Researcher: The target is a retrotransposon Copia-like N-terminal domain-containing protein from Pentapetalae.

Target sequence: MTGKEKTSPKFEDPNHPLYLHHSDHPGVVLVSQPLAEDNYSTWSRAMMMALRAKNKVGFVDGSLEKPGSSSADELQQWNRCNDMVKSWLLNSLSREIAPSVIYCDLALEIWALEIWVELKERF

Starting minibinder: SLEEIRRLLDELLRELKDYGDEAMYEVMEFLKEQFEKHGRSRAVYRAIKFILEHYIKELEKEGDSEEIRRIIRVARKIIRAIEAQ

Co-folded model of the target and the binder:
Amino acid sequence: MTGKEKTSPKFEDPNHPLYLHHSDHPGVVLVSQPLAEDNYSTWSRAMMMALRAKNKVGFVDGSLEKPGSSSADELQQWNRCNDMVKSWLLNSLSREIAPSVIYCDLALEIWALEIWVELKERF
Amino acid sequence: SLEEIRRLLDELLRELKDYGDEAMYEVMEFLKEQFEKHGRSRAVYRAIKFILEHYIKELEKEGDSEEIRRIIRVARKIIRAIEAQ
């Protein structure tokens, strides 16, 4: 035993759903063609592929629940990941987003709300 | 119950199709798909409730028709069923 083991290294495991690679940041653009009125199906598939490659689909499909406040370290990391996915979603839209949207708690809420707003303009 | 929520979501999708709100139909179809995969997920319940609450407010601004009243009625039933979970 070398004694180099840390007390809470679980978020450094690349396979952990709350792992964030050091190159992940809020400014990253995951999808080259932003969401527009006529490309939702293609955009949705491209965004899902990108999120799957980053192991973050759980933030937009409901499979990864927000931890309770009694799990402070996990909640903090979950919030970081959720905010990262929110930023990536906002970067993939074709128009400026009202500031109030960034206060949605969940990336899934942003996904649904922003898709609605963009498609509303088409119809 | 999950069965009740599923039935109400199906009813809502039919009402949205008849009303012709294609944007909300697409959004609710996506959320229903997540509901079917993760039916006890609090995140999915919260997103459905969040969208429906905003939609009801938008519909109330558009006017008062039989179609709007039917949609709001179903949407409120869904919200109540979710809150009972």
């Amino acid at each position: 035993m070398t004694g180099k083991e840390k007390t809470s290294p679980k978020f450094e495991d690349p396979n952990h759903p709350l792992y964030l690679h050091h190159s992940d940041h809020p400014g990253v653009v995951l999808v080259s063609q932003p969401l527009a009125e006529d490309n939702y199906s293609t955009w949705s598939r491209a965004m899902m592929m990108a999120l799957r490659a980053k192991n973050k689909v759980g933030f937009v499909d409901g499979s990864l629940e927000k931890p309770g406040s009694s799990s402070a370290d996990e909640l903090q990391q979950w919030n970081r990941c959720n905010d990262m996915v929110k930023s990536w979603l906002l970067n993939s839209l074709s128009r400026e987003i009202a500031p109030s949207v960034i206060y949605c708690d969940l990336a899934l809420e942003i996904w649904a709300l922003e898709i609605w707003v963009e498609l509303k303009e088409r119809f | 119950s999950l069965e009740e929520i599923r039935r109400l979501l199906d009813e809502l999708l039919r009402e949205l199709k008849d009303y012709g709100d294609e944007a909300m139909y697409e959004v609710m179809e996506f959320l229903k798909e997540q509901f079917e995969k993760h039916g006890r997920s609090r995140a999915v319940y919260r997103a459905i409730k969040f969208i429906l609450e905003h939609y009801i407010k938008e519909l109330e601004k558009e006017g008062d028709s039989e179609e709007i009243r039917r949609i709001i009625r179903v949407a409120r039933k869904i919200i109540r069923a979710i809150e009972a979970q």

Modeller: Every structure and binding change here is a computational prediction, not an observation.

Researcher: How should the binder mutant I51M rank against the starting design?

Modeller: Above it in predicted binding, so it becomes the incumbent. In helix 3, Ile51 packs against the target's Ala112 and Leu113. Methionine keeps both and reaches Trp116, probably because it is longer and more flexible.

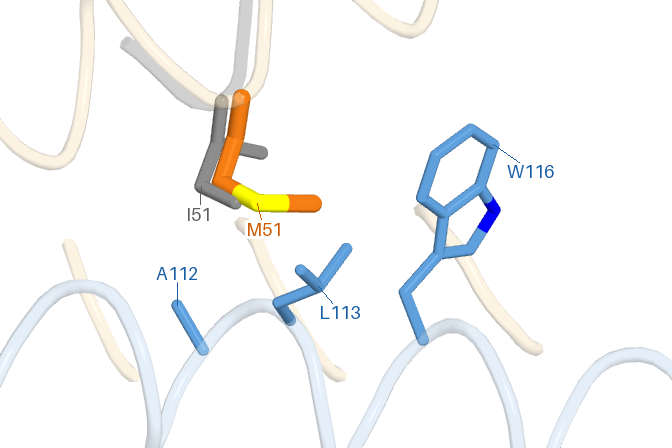
I51M beside target Ala112, Leu113 and Trp116, with the old side chain gray, the new one orange and target residues blue. Here and below, any dashes link polar atoms that lie close in one sampled model; some don't hold up in repeat predictions, and the text doesn't count them.

Researcher: Verdict on R42H?

Modeller: Predicted neutral, so the incumbent stays. Histidine in this helix 3 position loses arginine's hydrogen bond to the target's Lys66 backbone. It keeps the bond from its own backbone to target Glu65, which may matter more.

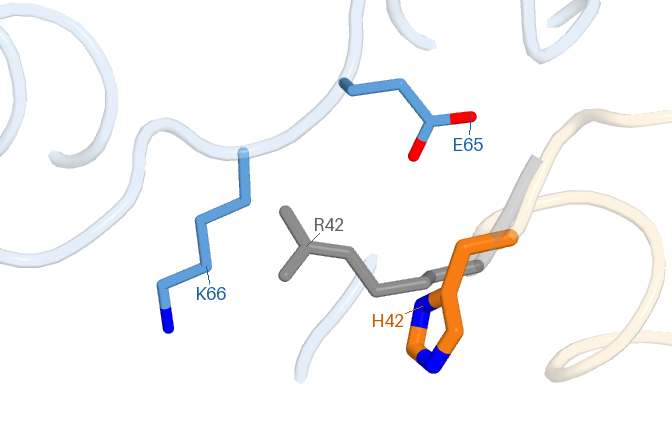
R42H with target Glu65 and Lys66.

Researcher: Would S41L with Y45L be preferred over the incumbent?

Modeller: No, predicted binding is far worse, with no reliable pose. The binder's loop residue Ser41 hydrogen-bonds to the target's Gly62 backbone and Glu65, which a leucine side chain cannot do. Tyr45 in helix 3 has no steady target contact, so I suspect the serine loss, though neither substitution is isolated.

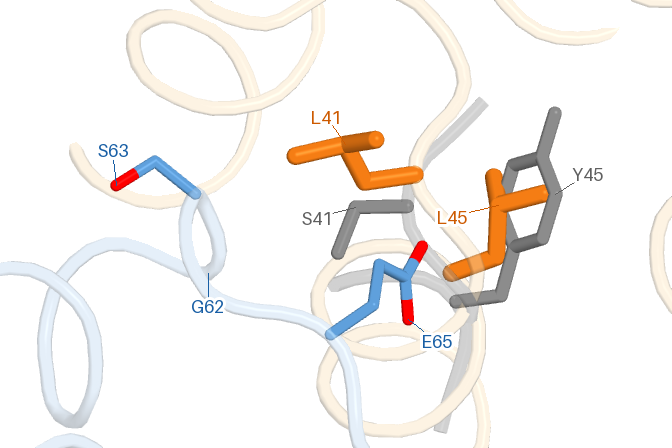
S41L and Y45L with target Gly62, Ser63 and Glu65.

Researcher: Where does E22Y with E26W rank?

Modeller: Far below the incumbent in the predictions, and its placement is uncertain. In binder helix 2, Glu22 rests against target Phe123 and Glu26 against Leu119. Either bulky ring might crowd that edge.

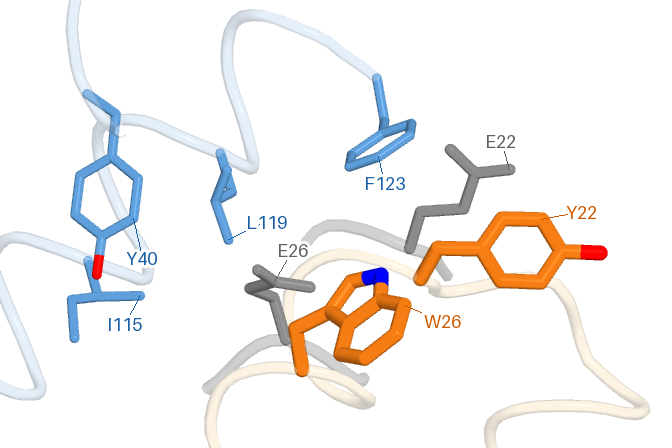
E26W and E22Y with target Tyr40, Ile115, Leu119 and Phe123.

Researcher: Verdict on A47N with E58R?

Modeller: Strongly detrimental, as modelled, with no dependable complex. In binder helix 3, Ala47 touches target Leu108 and Glu58 lies against Trp116. Asparagine brings a larger, polar group to a nonpolar contact, while arginine reverses a charge. Either could be responsible.

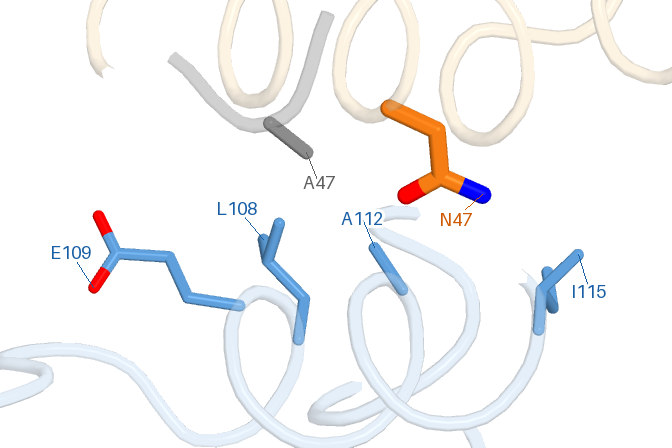
A47N with target Leu108, Glu109, Ala112 and Ile115.

Researcher: Would E26D with Q34S be preferred?

Modeller: No, the incumbent is predicted to bind far better, and the mutant has no trustworthy pose. Both helix 2 side chains get shorter, possibly losing Glu26's contact with target Leu119 and Gln34's with target Asp61.

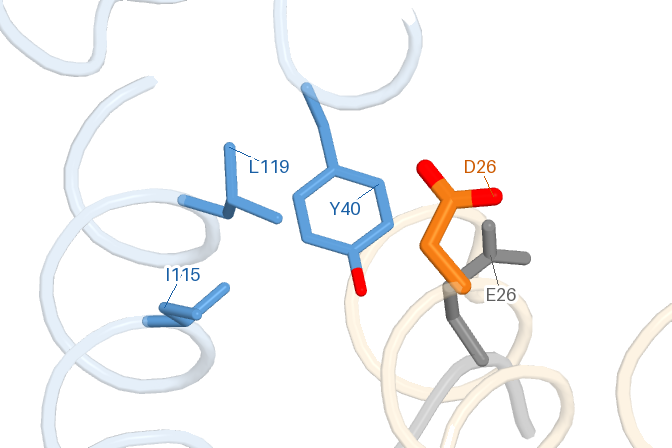
E26D with target Tyr40, Ile115 and Leu119.

Researcher: How does E26I rank?

Modeller: Far above the incumbent in predicted binding, and it takes over. Isoleucine keeps the contact with target Leu119 and adds Tyr40. Binder Phe30 also gains target Met48, while binder His38 loses Gly62. A moderately sized hydrophobic side chain probably suits this patch better than an acid.

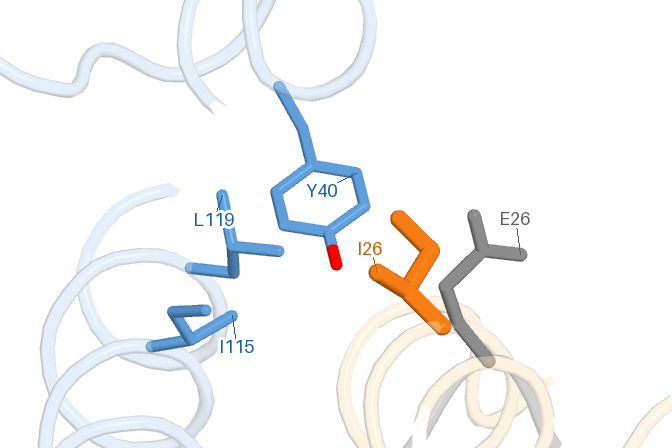
E26I with target Tyr40, Ile115 and Leu119.

Researcher: Verdict on M51W?

Modeller: Predicted to be strongly detrimental, with no convincing pose. Met51 fits against the target's Ala112, Leu113 and Trp116. That space accepts isoleucine or methionine, but a rigid indole is probably too large.

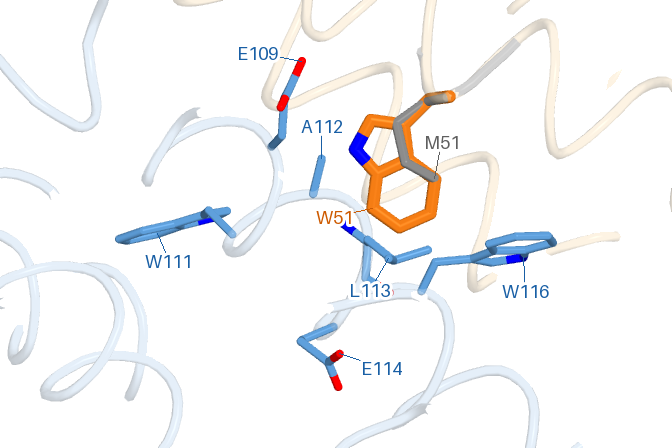
M51W laid onto the earlier design's pose, with target Glu109, Trp111, Ala112, Leu113, Glu114 and Trp116.

Researcher: Would V27I with H38R be preferred?

Modeller: No, it is expected to bind far worse. Like valine, Ile27 in helix 2 meets target Ala112, Ile115 and Trp116. In the binder's loop, Arg38 keeps histidine's contacts with target Asp61 and Ser63, adds Gly62, and forms a salt bridge and a hydrogen bond with Asp61. These contacts don't explain the decline.

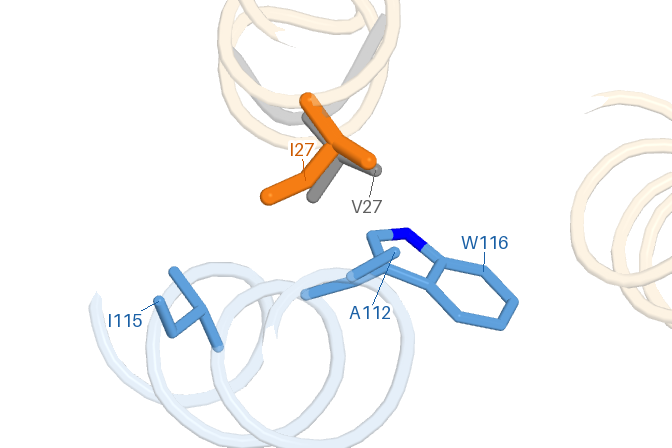
V27I with target Ala112, Ile115 and Trp116.

Researcher: How should L31S with E58A rank?

Modeller: Far below the incumbent in predicted binding, without a credible pose. Leu31 in helix 2 packs against target Leu108 and Ala112, while Glu58 touches Trp116 and forms a salt bridge with target Lys120. Serine gives up hydrophobic bulk and alanine the charge, so both may contribute.

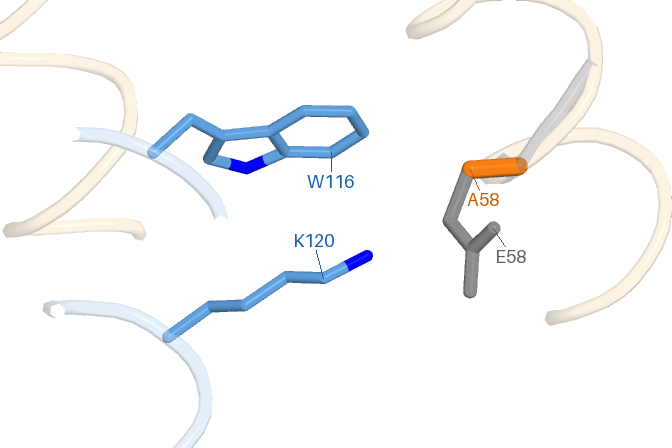
E58A laid onto the earlier design's pose, with target Trp116 and Lys120.

Researcher: Verdict on M24R with L31F?

Modeller: Strongly detrimental in the prediction. In helix 2, Met24 lies on target Trp116 and Leu31 on Leu108 and Ala112, but neither replacement holds a steady contact. Binder Ala23 also loses target Lys120 and Phe123, and binder Val27 loses Ala112. The added charge or bulk may displace the helix.

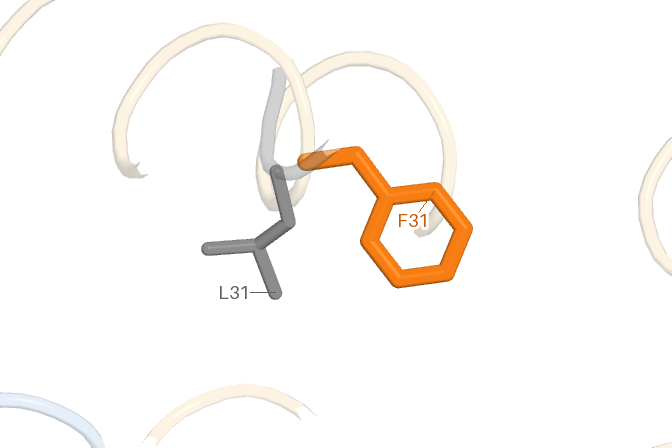
L31F, with the old binder laid onto the new pose and no target residue close enough to draw.

Researcher: Would R42K be preferred?

Modeller: No, neither is predicted to bind better, so arginine stays. Lysine preserves the backbone hydrogen bond to target Glu65. As with histidine, this suggests the side chain matters little here.

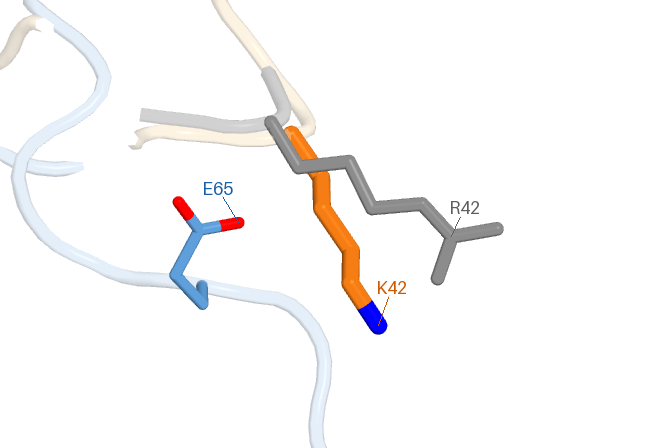
R42K with target Glu65.

Researcher: Where does M24I rank?

Modeller: Below the incumbent in predicted binding. Isoleucine still touches target Trp116, while binder Ile26 gains Phe123 and binder His54 gains Leu113. The contacts don't account for the drop, though flexible methionine may fit the ring better.

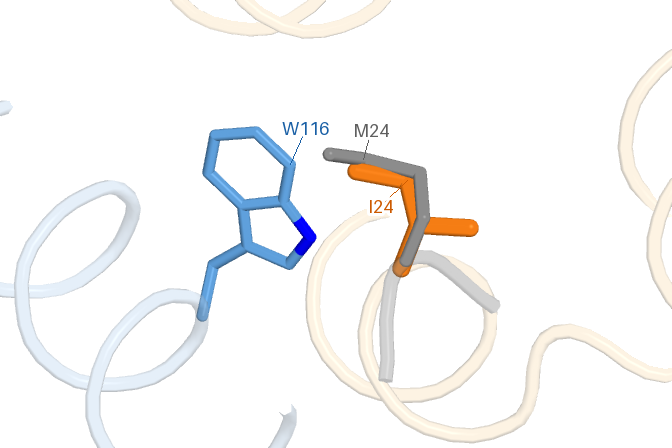
M24I with target Trp116.

Researcher: Verdict on A43T with H54Q?

Modeller: Predicted beneficial, and both helix 3 substitutions carry forward. Thr43 keeps alanine's backbone hydrogen bond to target Glu65, adds another bond to it, and packs against Gly62 and Leu108. His54 only grazes target Trp116, and Gln54 just brushes that residue and Ser100. Binder His38 regains Gly62, while binder Ala23 loses Phe123 and binder Arg46 loses packing against Asp105. Threonine's hydroxyl and methyl plausibly suit this mixed surface, but the credit belongs to the pair.

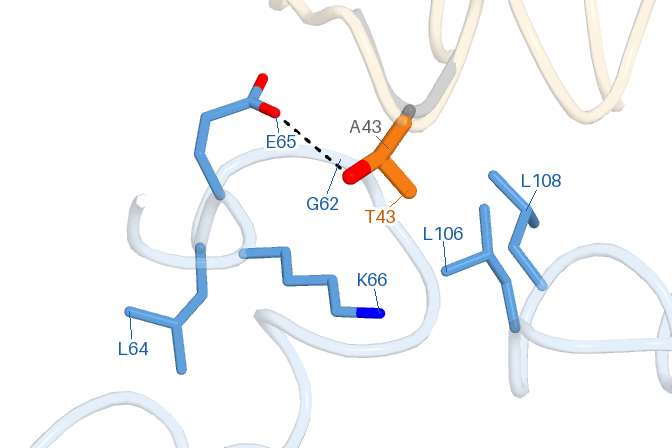
A43T with target Gly62, Leu64, Glu65, Lys66, Leu106 and Leu108.

Researcher: Would L31Y with H38V be preferred?

Modeller: No, the incumbent's predicted binding is far better. Tyr31 keeps leucine's contacts and hydrogen-bonds to the target's Leu108 backbone, but Val38 loses target Asp61 and Gly62, retaining only Ser63. Binder Ser41 and Thr43 stop packing on Gly62, although binder Val44 picks it up, and binder Val27 loses Ala112. Either substitution could be shifting the fit.

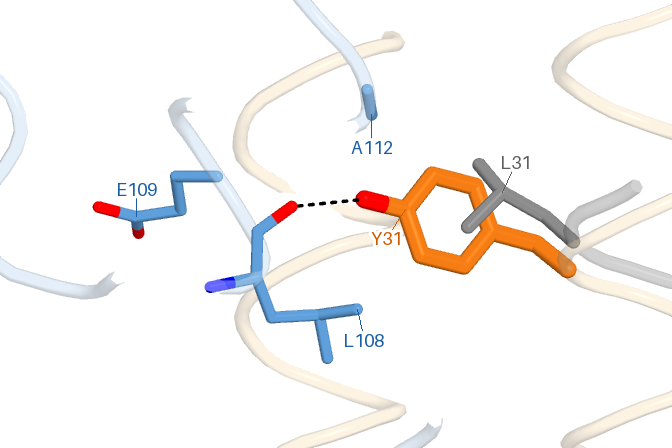
L31Y with target Leu108, Glu109 and Ala112.

Researcher: How does F30M rank?

Modeller: Far below the incumbent, as predicted binding goes. Phe30 in helix 2 spans target Met48, Leu108 and Trp111. Methionine keeps only Trp111 and adds Ala112. Binder His38 gains a hydrogen bond to the target's Asp61 backbone, while binder Thr43 loses one to Glu65. The broad ring probably fills this site better than a slender chain.

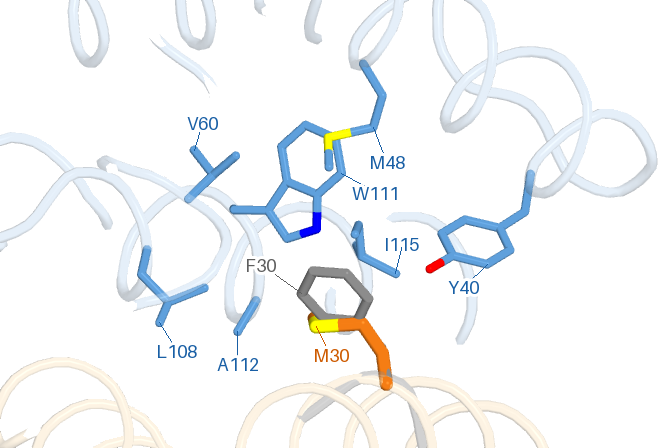
F30M with target Tyr40, Met48, Val60, Leu108, Trp111, Ala112 and Ile115.

Researcher: Which design is best overall?

Modeller: The one carrying I51M, E26I, A43T and H54Q. It is predicted to bind far better than the starting design, with a confidently modelled interface.

Final sequence: SLEEIRRLLDELLRELKDYGDEAMYIVMEFLKEQFEKHGRSRTVYRAIKFMLEQYIKELEKEGDSEEIRRIIRVARKIIRAIEAQ

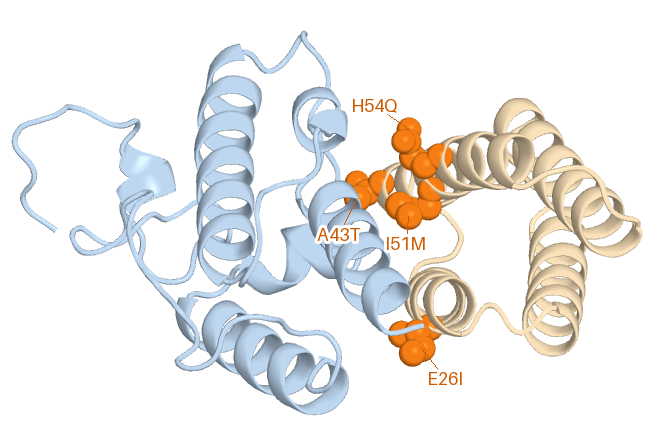
The final complex, with the target pale blue, the binder pale orange and side chains that differ from the start as orange spheres.

Researcher: What does this target want from a binder?

Modeller: The predictions favor fitted hydrophobic side chains along the target helix from Leu108 to Leu119. Single substitutions support the binder's Ile26 near target Tyr40 and Leu119, aromatic Phe30 against Met48, Leu108 and Trp111, and methionines at 24 and 51 against Trp116. Binder Val27, Leu31, Ala47, Phe50 and Tyr55 complete that face, though none is tested alone.

At the target's Asp61 to Glu65 stretch, the favored design uses His38 for packing and the small hydroxyl-bearing Ser41 and Thr43 for hydrogen bonds. Binder Arg46 pairs with target Asp105, and binder Glu58 with target Lys120. Position 42 bonds through its backbone and tolerates arginine, histidine or lysine.

The predictions argue against an acid at binder position 26, tryptophan at 51, isoleucine at 24 and methionine at 30. Changes at 31, 38 and 58 also fare badly, though only ever in pairs. Extra contacts alone do not ensure better predicted binding.